# Fitting a helical minibinder to a DUF3969 family protein

A surface that mixes charged and oily side chains poses two problems at once. Covering nonpolar groups frees them from water, but covering a charge is costly unless it gains a suitable partner. The site considered here, on a DUF3969 family protein, is such a surface: a largely helical face with acidic, basic and aromatic residues close together.

The target sequence, which may be one domain of the protein: MITFENIQQLEKYTLMTMHGLFNQLKLGIISIENAEHTLFTPYMLETLSSLGVKDSIVDLIHKGTELEDFAAFNLSIEDTVTVCLQRTEELLKQYKNVEFNDKILINWRIIQEK

The starting design, an 83-residue minibinder: SLKKLSKEERLAMIRKARVMLSYLRTKRISLQEKLEEAIEKAEKGDEEAKEKVKIVSVDLRQVEEKIEELEEKLKELYEQGKQ

Predicted starting complex, target first:
């Protein structure tokens, strides 16, 4: 379980996560399906919006959720991913002074099925 | 994809494509309105609106591109059914 002390830590962590996902999508390292299972879900979109996360971040999550629909019709996604990556990087520059501490890693565990 | 499709698969893709096209066309209208508002504010000196003009302009172009791509896909699906 990852725990944040304030909304800016949650925002920065979300940006760091989507930065990795958009970059991996651009490089062909992660599938669209797995990227969506990681972060780009309607549940995550609703949850982050309800917590008051910055609209520009929520918009990037929304664009991430659209990628599977585009791919289903063999529509190009490269330009969308490139723009999303650029915007994520510009937003991250605004979070330079937001820092984490070791408390966000408390109670990590692997949930194992029988 | 224009892989060989059964009639039922082709009709299902047409329905889904029409739904998505309707969504994109609605989004285009919303973005056009947002762009007009941002331009008016930017002309009055609103610095945040100047940045919004850039962001919304890119979003609008991308939506228009997806509309064109999807319209061409629909045309291909309809033509496949005439053969």
């Amino acid at each position: 379980m990852i725990t944040f002390e304030n909304i800016q830590q949650l925002e920065k962590y979300t940006l760091m996560t989507m930065h990795g996902l958009f970059n991996q999508l651009k490089l062909g390292i992660i599938s669209i399906e797995n990227a969506e299972h990681t972060l780009f879900t309607p549940y995550m979109l609703e949850t982050l919006s309800s917590l008051g996360v910055k609209d520009s971040i929520v918009d990037l999550i929304h664009k991430g959720t659209e990628l599977e629909d585009f791919a289903a019709f063999n529509l190009s996604i490269e330009d969308t991913v490139t723009v999303c990556l650029q915007r994520t990087e510009e937003l991250l520059k605004q979070y330079k002074n937001v820092e984490f501490n070791d408390k966000i890693l408390i109670n990590w565990r692997i949930i194992q099925e029988k | 994809s224009l892989k060989k499709l059964s009639k039922e698969e082709r009709l299902a893709m047409i329905r889904k494509a029409r739904v998505m096209l309707s969504y994109l066309r609605t989004k285009r209208i919303s973005l056009q309105e947002k762009l007009e508002e941002a331009i008016e504010k930017a002309e009055k000196g609103d610095e945040e609106a100047k940045e919004k003009v850039k962001i919304v302009s890119v979003d609008l172009r991308q939506v228009e591109e997806k509309i064109e791509e999807l319209e061409e896909k629909l045309k291909e699906l309809y033509e496949q059914g005439k053969q």

All structures and binding effects described here are computed predictions, not measurements.

Initially, the binder's first helix lays M13, K16, A17 and M20 against target D69, F70 and F73, while its Y23 and K27 meet target H62 and E66. The second helix reaches from target R87 to the loop carrying target L75 and S76. Every mutation is in the binder, and each variant is built on and compared with the best design so far, the current lead.

## E to K at position 71

This charge reversal is predicted to be deleterious. Position 71 lies in the second helix, where neither glutamate nor lysine keeps a steady contact with the target, so the contacts do not explain the result. The starting design remains the current lead.

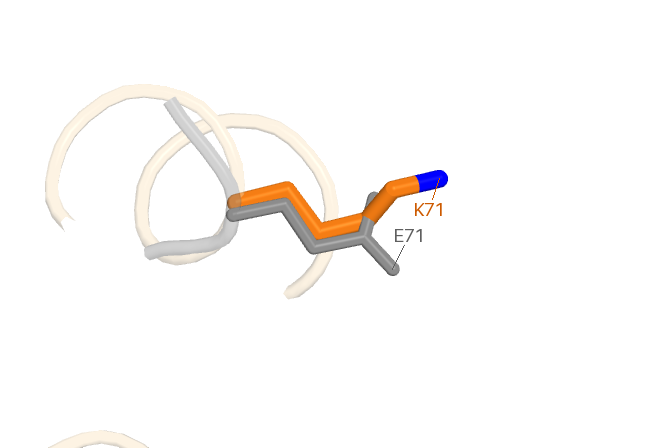
E to K at position 71, with no target residue near enough to draw; close-ups show old side chains in gray, new ones in orange and target residues in blue. These views use one predicted model apiece and draw its polar contacts as dashes; the discussion ignores those that don't recur across predictions.

## I to R at position 55, D to S at 59, Q to E at 62 and L to I at 70

Together these mutations are predicted to impair binding severely, and the variant cannot be placed reliably on the target. In the current lead, binder I55 rests on target R87, binder D59 forms salt bridges with target K63 and R87, binder Q62 hydrogen-bonds to target D79, and binder L70 lies against target F73. Serine removes a charge partner, and glutamate could repel target D79, but neither effect is isolated. None of the mutations is kept.

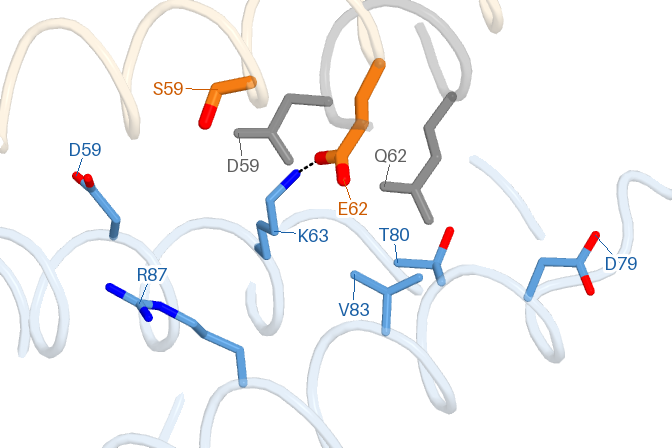
Q to E at position 62 and D to S at 59, with target D59, K63, D79, T80, V83 and R87.

## D to N at position 59

The asparagine variant ranks far worse and is discarded. Its binding arrangement is too uncertain to read. Asparagine is nearly the size of aspartate but carries no charge, which suggests that the salt bridges to target K63 and R87 matter greatly, even though the target's own D59 places a like charge nearby.

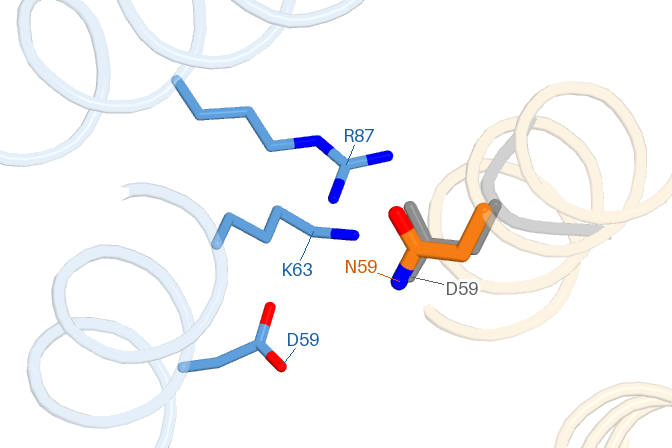
D to N at position 59, overlaid on the earlier design's pose, with target D59, K63 and R87.

## I to L at position 55

Exchanging these isomers is predicted to be neutral. Leucine, like isoleucine, rests against target R87 and hydrogen-bonds to it through the backbone, an interaction that needs no particular side chain. Elsewhere, binder R61 loses its salt bridge with target D79, at no evident net cost. The current lead retains isoleucine.

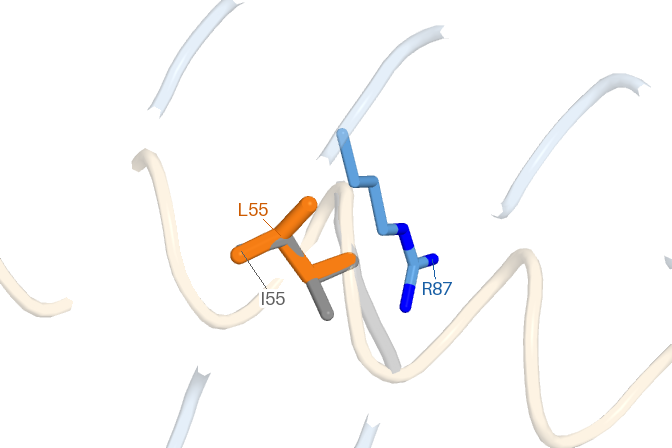
I to L at position 55, beside target R87.

## S to K at position 1, K to F at 16, K to N at 27 and D to N at 59

This combination is predicted to be strongly deleterious and yields no dependable model of the complex. In the current lead, binder S1 only grazes target N74, K16 lies on target F73, and K27 pairs with target E66. Asparagine at binder position 59 is already very damaging alone, so the result says little about the other mutations. All are dropped.

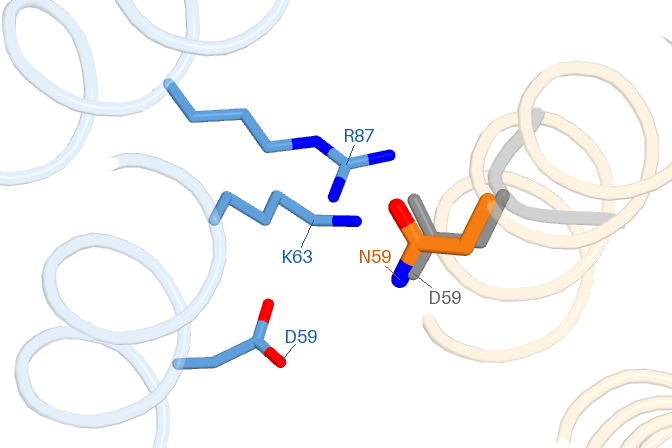
D to N at position 59, overlaid on the earlier design's pose, with target D59, K63 and R87.

## D to E at position 59

Glutamate is predicted to impair binding greatly, again leaving the binder's placement unresolved. It preserves the negative charge but adds a methylene group. Taken with the asparagine result, this suggests that target K63 and R87 need a carboxylate held at just the reach of aspartate, which stays.

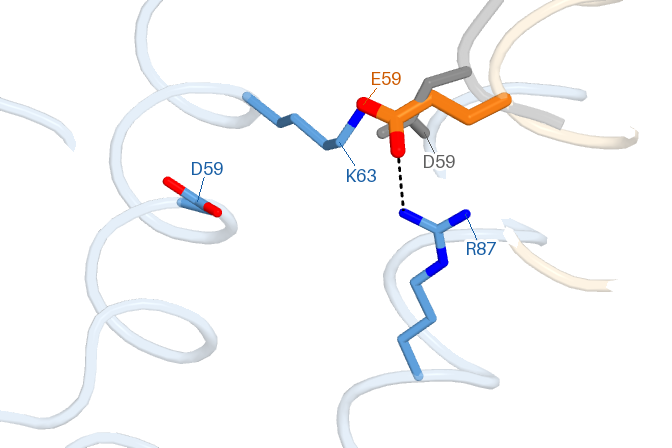
D to E at position 59, with target D59, K63 and R87.

## M to L at position 20

Leucine at this first-helix position is predicted to be beneficial. Methionine lies against target D69 and F70, whereas leucine contacts target D69 and F73. Binder L24 now covers target F70, and binder K16 leaves target F73. The branched, less flexible leucine may let the helix settle more snugly over the aromatic rings. This variant becomes the current lead.

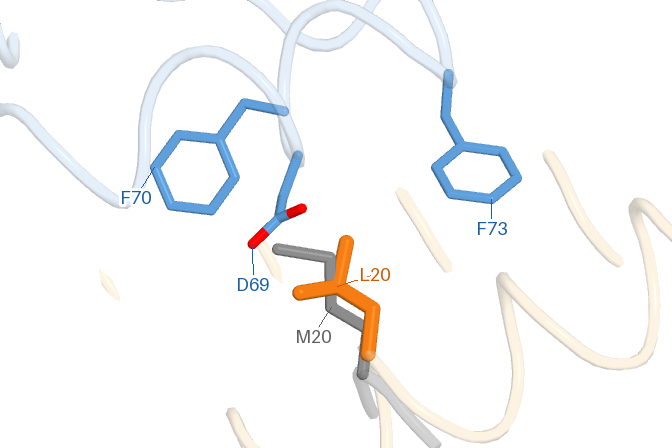
M to L at position 20, with target D69, F70 and F73.

## M to L at position 13, L to V at 20, Q to H at 62 and L to A at 70

The resulting variant ranks far worse, with no trustworthy bound arrangement. Binder M13, L20 and L70 all touch target F73 in the current lead, so shortening them together may leave that ring poorly covered. Histidine also replaces a glutamine that hydrogen-bonds to target K63 and D79. These effects cannot be separated, and the set is rejected.

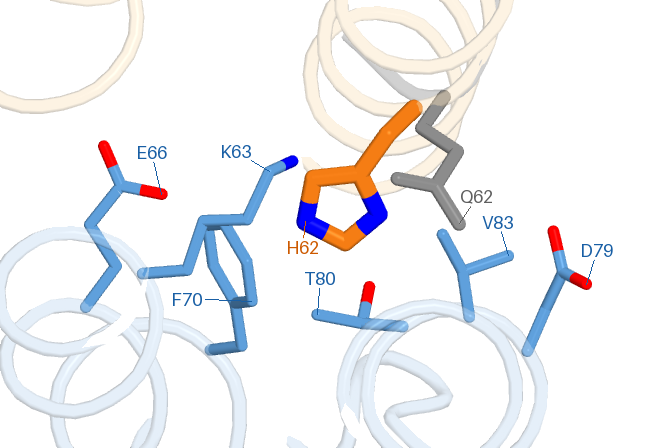
Q to H at position 62, overlaid on the earlier design's pose, with target K63, E66, F70, D79, T80 and V83.

## A to M at position 17, D to E at 59, R to L at 61 and E to R at 69

A large loss of binding is predicted, and the variant's position on the target is uncertain. The mutations add bulk beside target F73, remove the charge with which binder R61 meets target D79, and replace binder E69, which hydrogen-bonds to target S76. Glutamate at binder position 59, harmful alone in the starting design, could suffice to explain the loss. Nothing is carried forward.

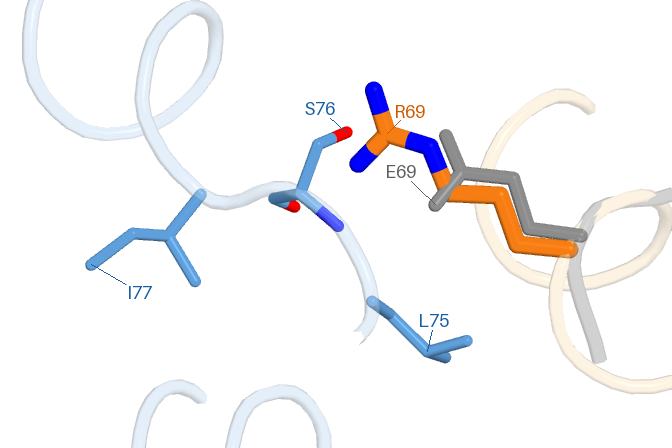
E to R at position 69, overlaid on the earlier design's pose, with target L75, S76 and I77.

## I to V at position 55, V to L at 58, E to I at 69 and K to Y at 73

These mutations are jointly predicted to be highly deleterious. Binder positions 55, 58 and 73 keep their partners, target R87, V83 and F73 respectively. Isoleucine at 69, however, leans on target L75 and cannot reproduce glutamate's hydrogen bonds to target S76.

Binder K66 trades a hydrogen bond to target S76 for a salt bridge with target D79, binder Q62 loses a hydrogen bond to that aspartate, and binder L70 leaves target L75, although binder K16 regains target F73. A loosened hold on the target loop is a plausible cause. The current lead is unchanged.

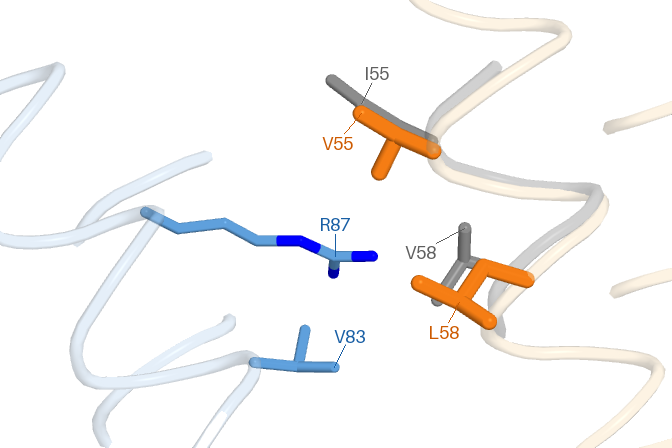
V to L at position 58 and I to V at 55, with target V83 and R87.

## K to M at position 73

With methionine here, the design ranks worse, so lysine stays. Either side chain lies against target F73, and binder K16 returns to that ring. However, binder K66 and E69 lose hydrogen bonds to target S76, and binder L70 loses touch with target L75. The cost therefore seems to arise at the neighboring loop.

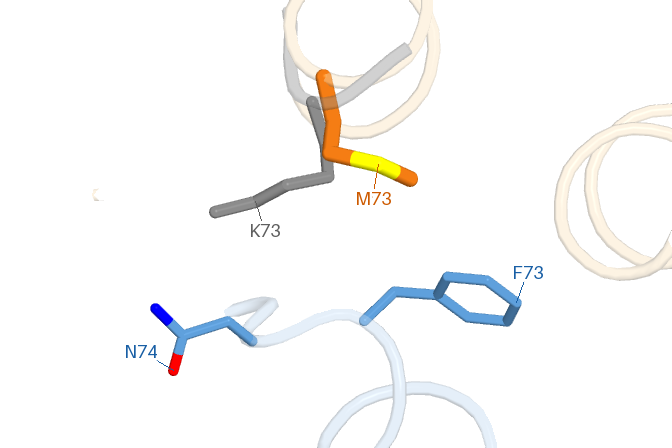
K to M at position 73, with target F73 and N74.

## A to G at position 17, D to N at 59, R to E at 61 and K to Y at 73

This set is predicted to impair binding sharply and is not adopted. Glycine scarcely reaches target F73, while tyrosine maintains lysine's contact with it. Binder N59 offers target K63 and R87 hydrogen bonds in place of salt bridges, and binder E61 no longer pairs with target D79. Binder Q62 loses a hydrogen bond to target D79 and meets target V83. The weakened charge pairing fits the earlier asparagine result, though the other mutations may contribute.

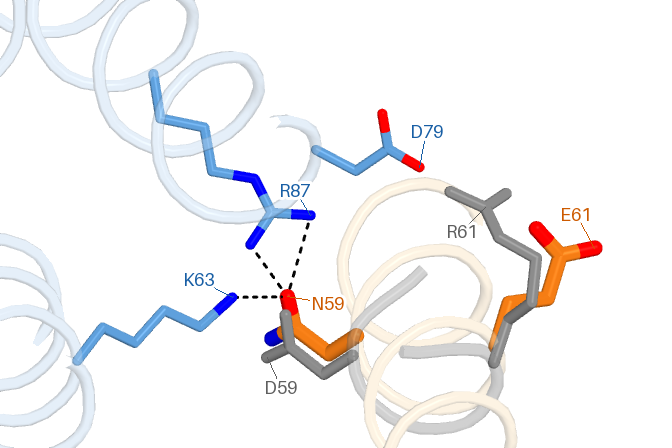
D to N at position 59 and R to E at 61, with target K63, D79 and R87.

## K to H at position 66

Histidine is predicted to be neutral. Like lysine, it sits against target F70 and L75 and hydrogen-bonds to the backbone of target S76. The bond to the serine side chain disappears, while binder E69 gains contact with target L75. Packing and the backbone bond may be what count most here. The current lead keeps lysine.

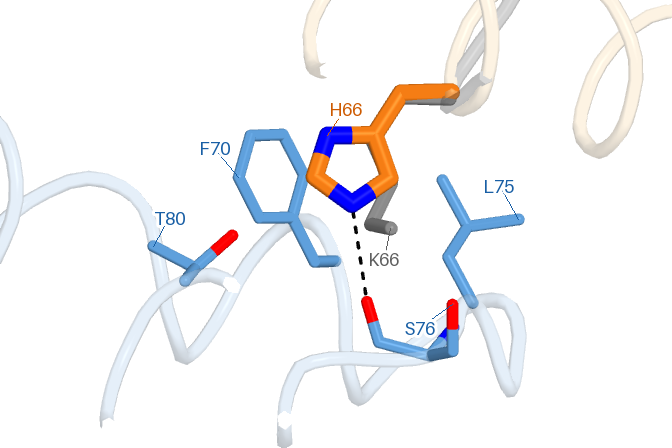
K to H at position 66, with target F70, L75, S76 and T80.

## A to G at position 17, K to R at 54, Q to L at 62 and Y to I at 78

This variant is predicted to improve binding and becomes the current lead. Binder positions 54 and 78 have no steady target contact before or after, and glycine at 17 largely withdraws from target F73. The clearest change is at 62, where glutamine's hydrogen bonds to target K63 and D79 give way to leucine packing against target D79, T80 and V83. Binder K66 also settles against target S76, and binder D59 lies near its like-charged namesake on the target.

Burying nonpolar surface on the threonine and valine may be worth more than the lost hydrogen bonds, but no variant tests leucine alone. All four mutations are carried forward.

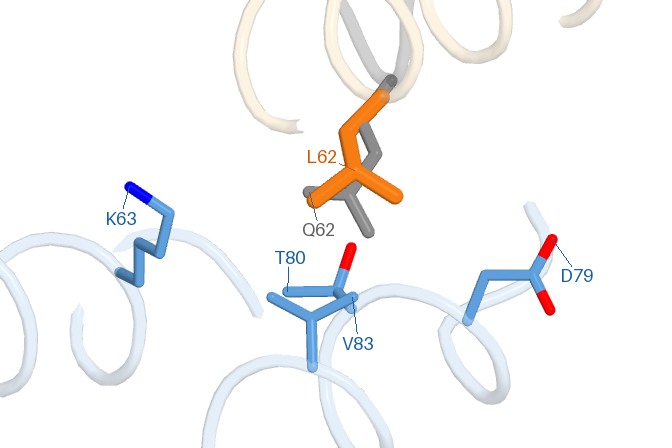
Q to L at position 62, with target K63, D79, T80 and V83.

## L to Q at position 70

Glutamine is predicted to be strongly deleterious, and leucine is retained. Leucine contacts target F73 and L75, whereas glutamine keeps only the latter, and binder L24 also parts from target F70. A polar amide probably makes a poor cover for this oily patch and disturbs the packing around it.

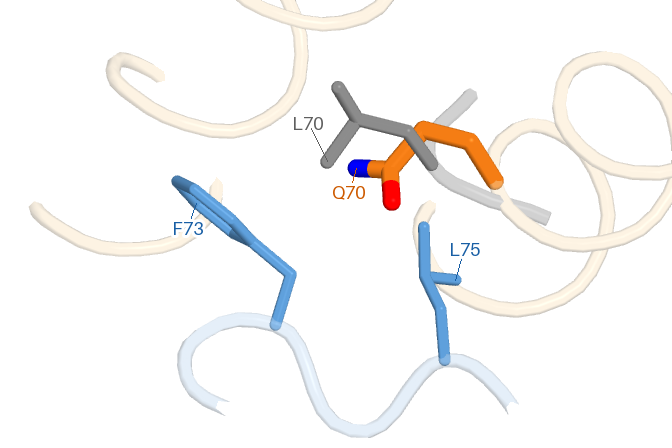
L to Q at position 70, with target F73 and L75.

## K to H at position 27, V to W at 58, D to Y at 59 and L to V at 62

The combined variant ranks far worse and is set aside. Histidine gives up lysine's salt bridge with target E66. Tyrosine lies on target K63 and V83 but cannot replace aspartate's charge pairing. Tryptophan spreads across target T82, V83 and Q86, while the shorter valine at 62 no longer reaches target V83. Binder I55 and E69 also lose hydrogen bonds to target R87 and S76, respectively. The added aromatic surface apparently cannot offset these losses.

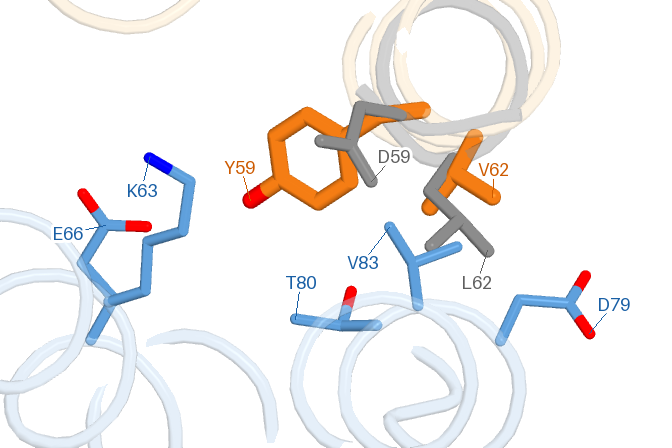
D to Y at position 59 and L to V at 62, with the old binder overlaid on the new pose, near target K63, E66, D79, T80 and V83.

## M to F at position 13, G to W at 17, I to D at 55 and E to F at 69

These mutations are predicted to impair binding heavily, and none is kept. The new rings at 13 and 17 contact target F73. Aspartate at 55 gains a salt bridge with target R87 but approaches the like charge of target E90. Phenylalanine at 69 exchanges hydrogen bonds to target S76 for packing on target N74 and L75.

Binder K66 also loses a hydrogen bond to target S76, binder L20 leaves target D69, and binder L62 leaves target T80. Such scattered losses suggest that the extra bulk shifts the helices.

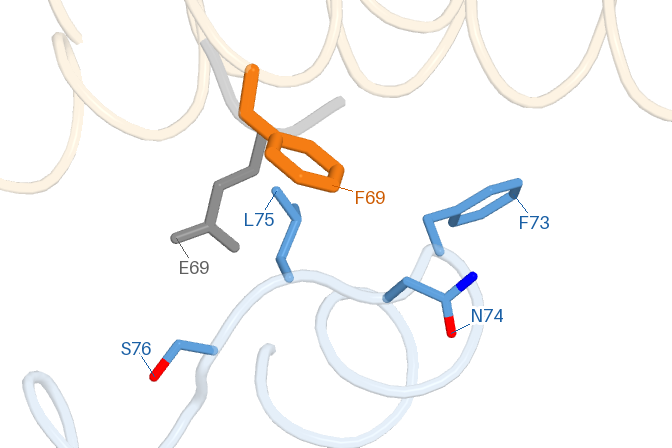
E to F at position 69, with target F73, N74, L75 and S76.

## I to E at position 55

The glutamate variant ranks about the same as the current lead, which keeps isoleucine. The backbone hydrogen bond to target R87 persists, and no salt bridge forms. As with leucine, the result suggests that this position works mainly through its main chain.

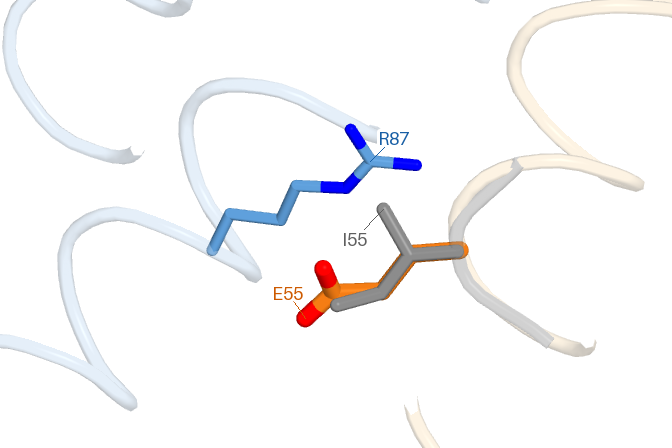
I to E at position 55, beside target R87.

## The final design

The best design overall carries M to L at position 20, together with A to G at 17, K to R at 54, Q to L at 62 and Y to I at 78. It ranks far better than the starting design, and its interface is predicted with confidence.

Its sequence: SLKKLSKEERLAMIRKGRVLLSYLRTKRISLQEKLEEAIEKAEKGDEEAKEKVRIVSVDLRLVEEKIEELEEKLKELIEQGKQ

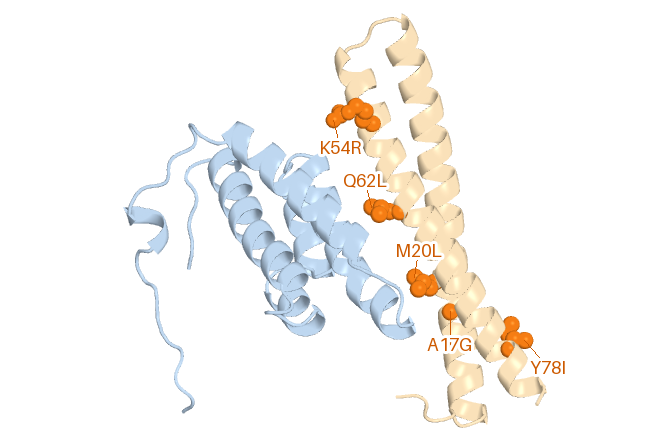
The final complex, with the target in pale blue, the binder in pale orange and side chains that differ from the start as orange spheres.

## What this target wants from a binder

The predictions favor aspartate at binder position 59, facing target K63 and R87; both a neutral amide and a longer acid fare much worse. They also favor leucines at binder positions 20 and 70, which join M13, L24 and K73 in covering target F70, F73 and L75. Leucine at binder position 62, beside V58, appears to suit target T80 and V83, although its benefit is seen only in combination.

Around this packing, the favored designs keep binder Y23 and K27 facing target E66, and binder K66 and E69 hydrogen-bonded to target S76. Histidine is tolerated at binder position 66, as are leucine and glutamate at 55. The predictions argue against changing binder D59, making position 70 polar or replacing K73 with methionine. Less directly, they discourage combinations that add bulky rings while sacrificing salt bridges or hydrogen bonds to the target loop.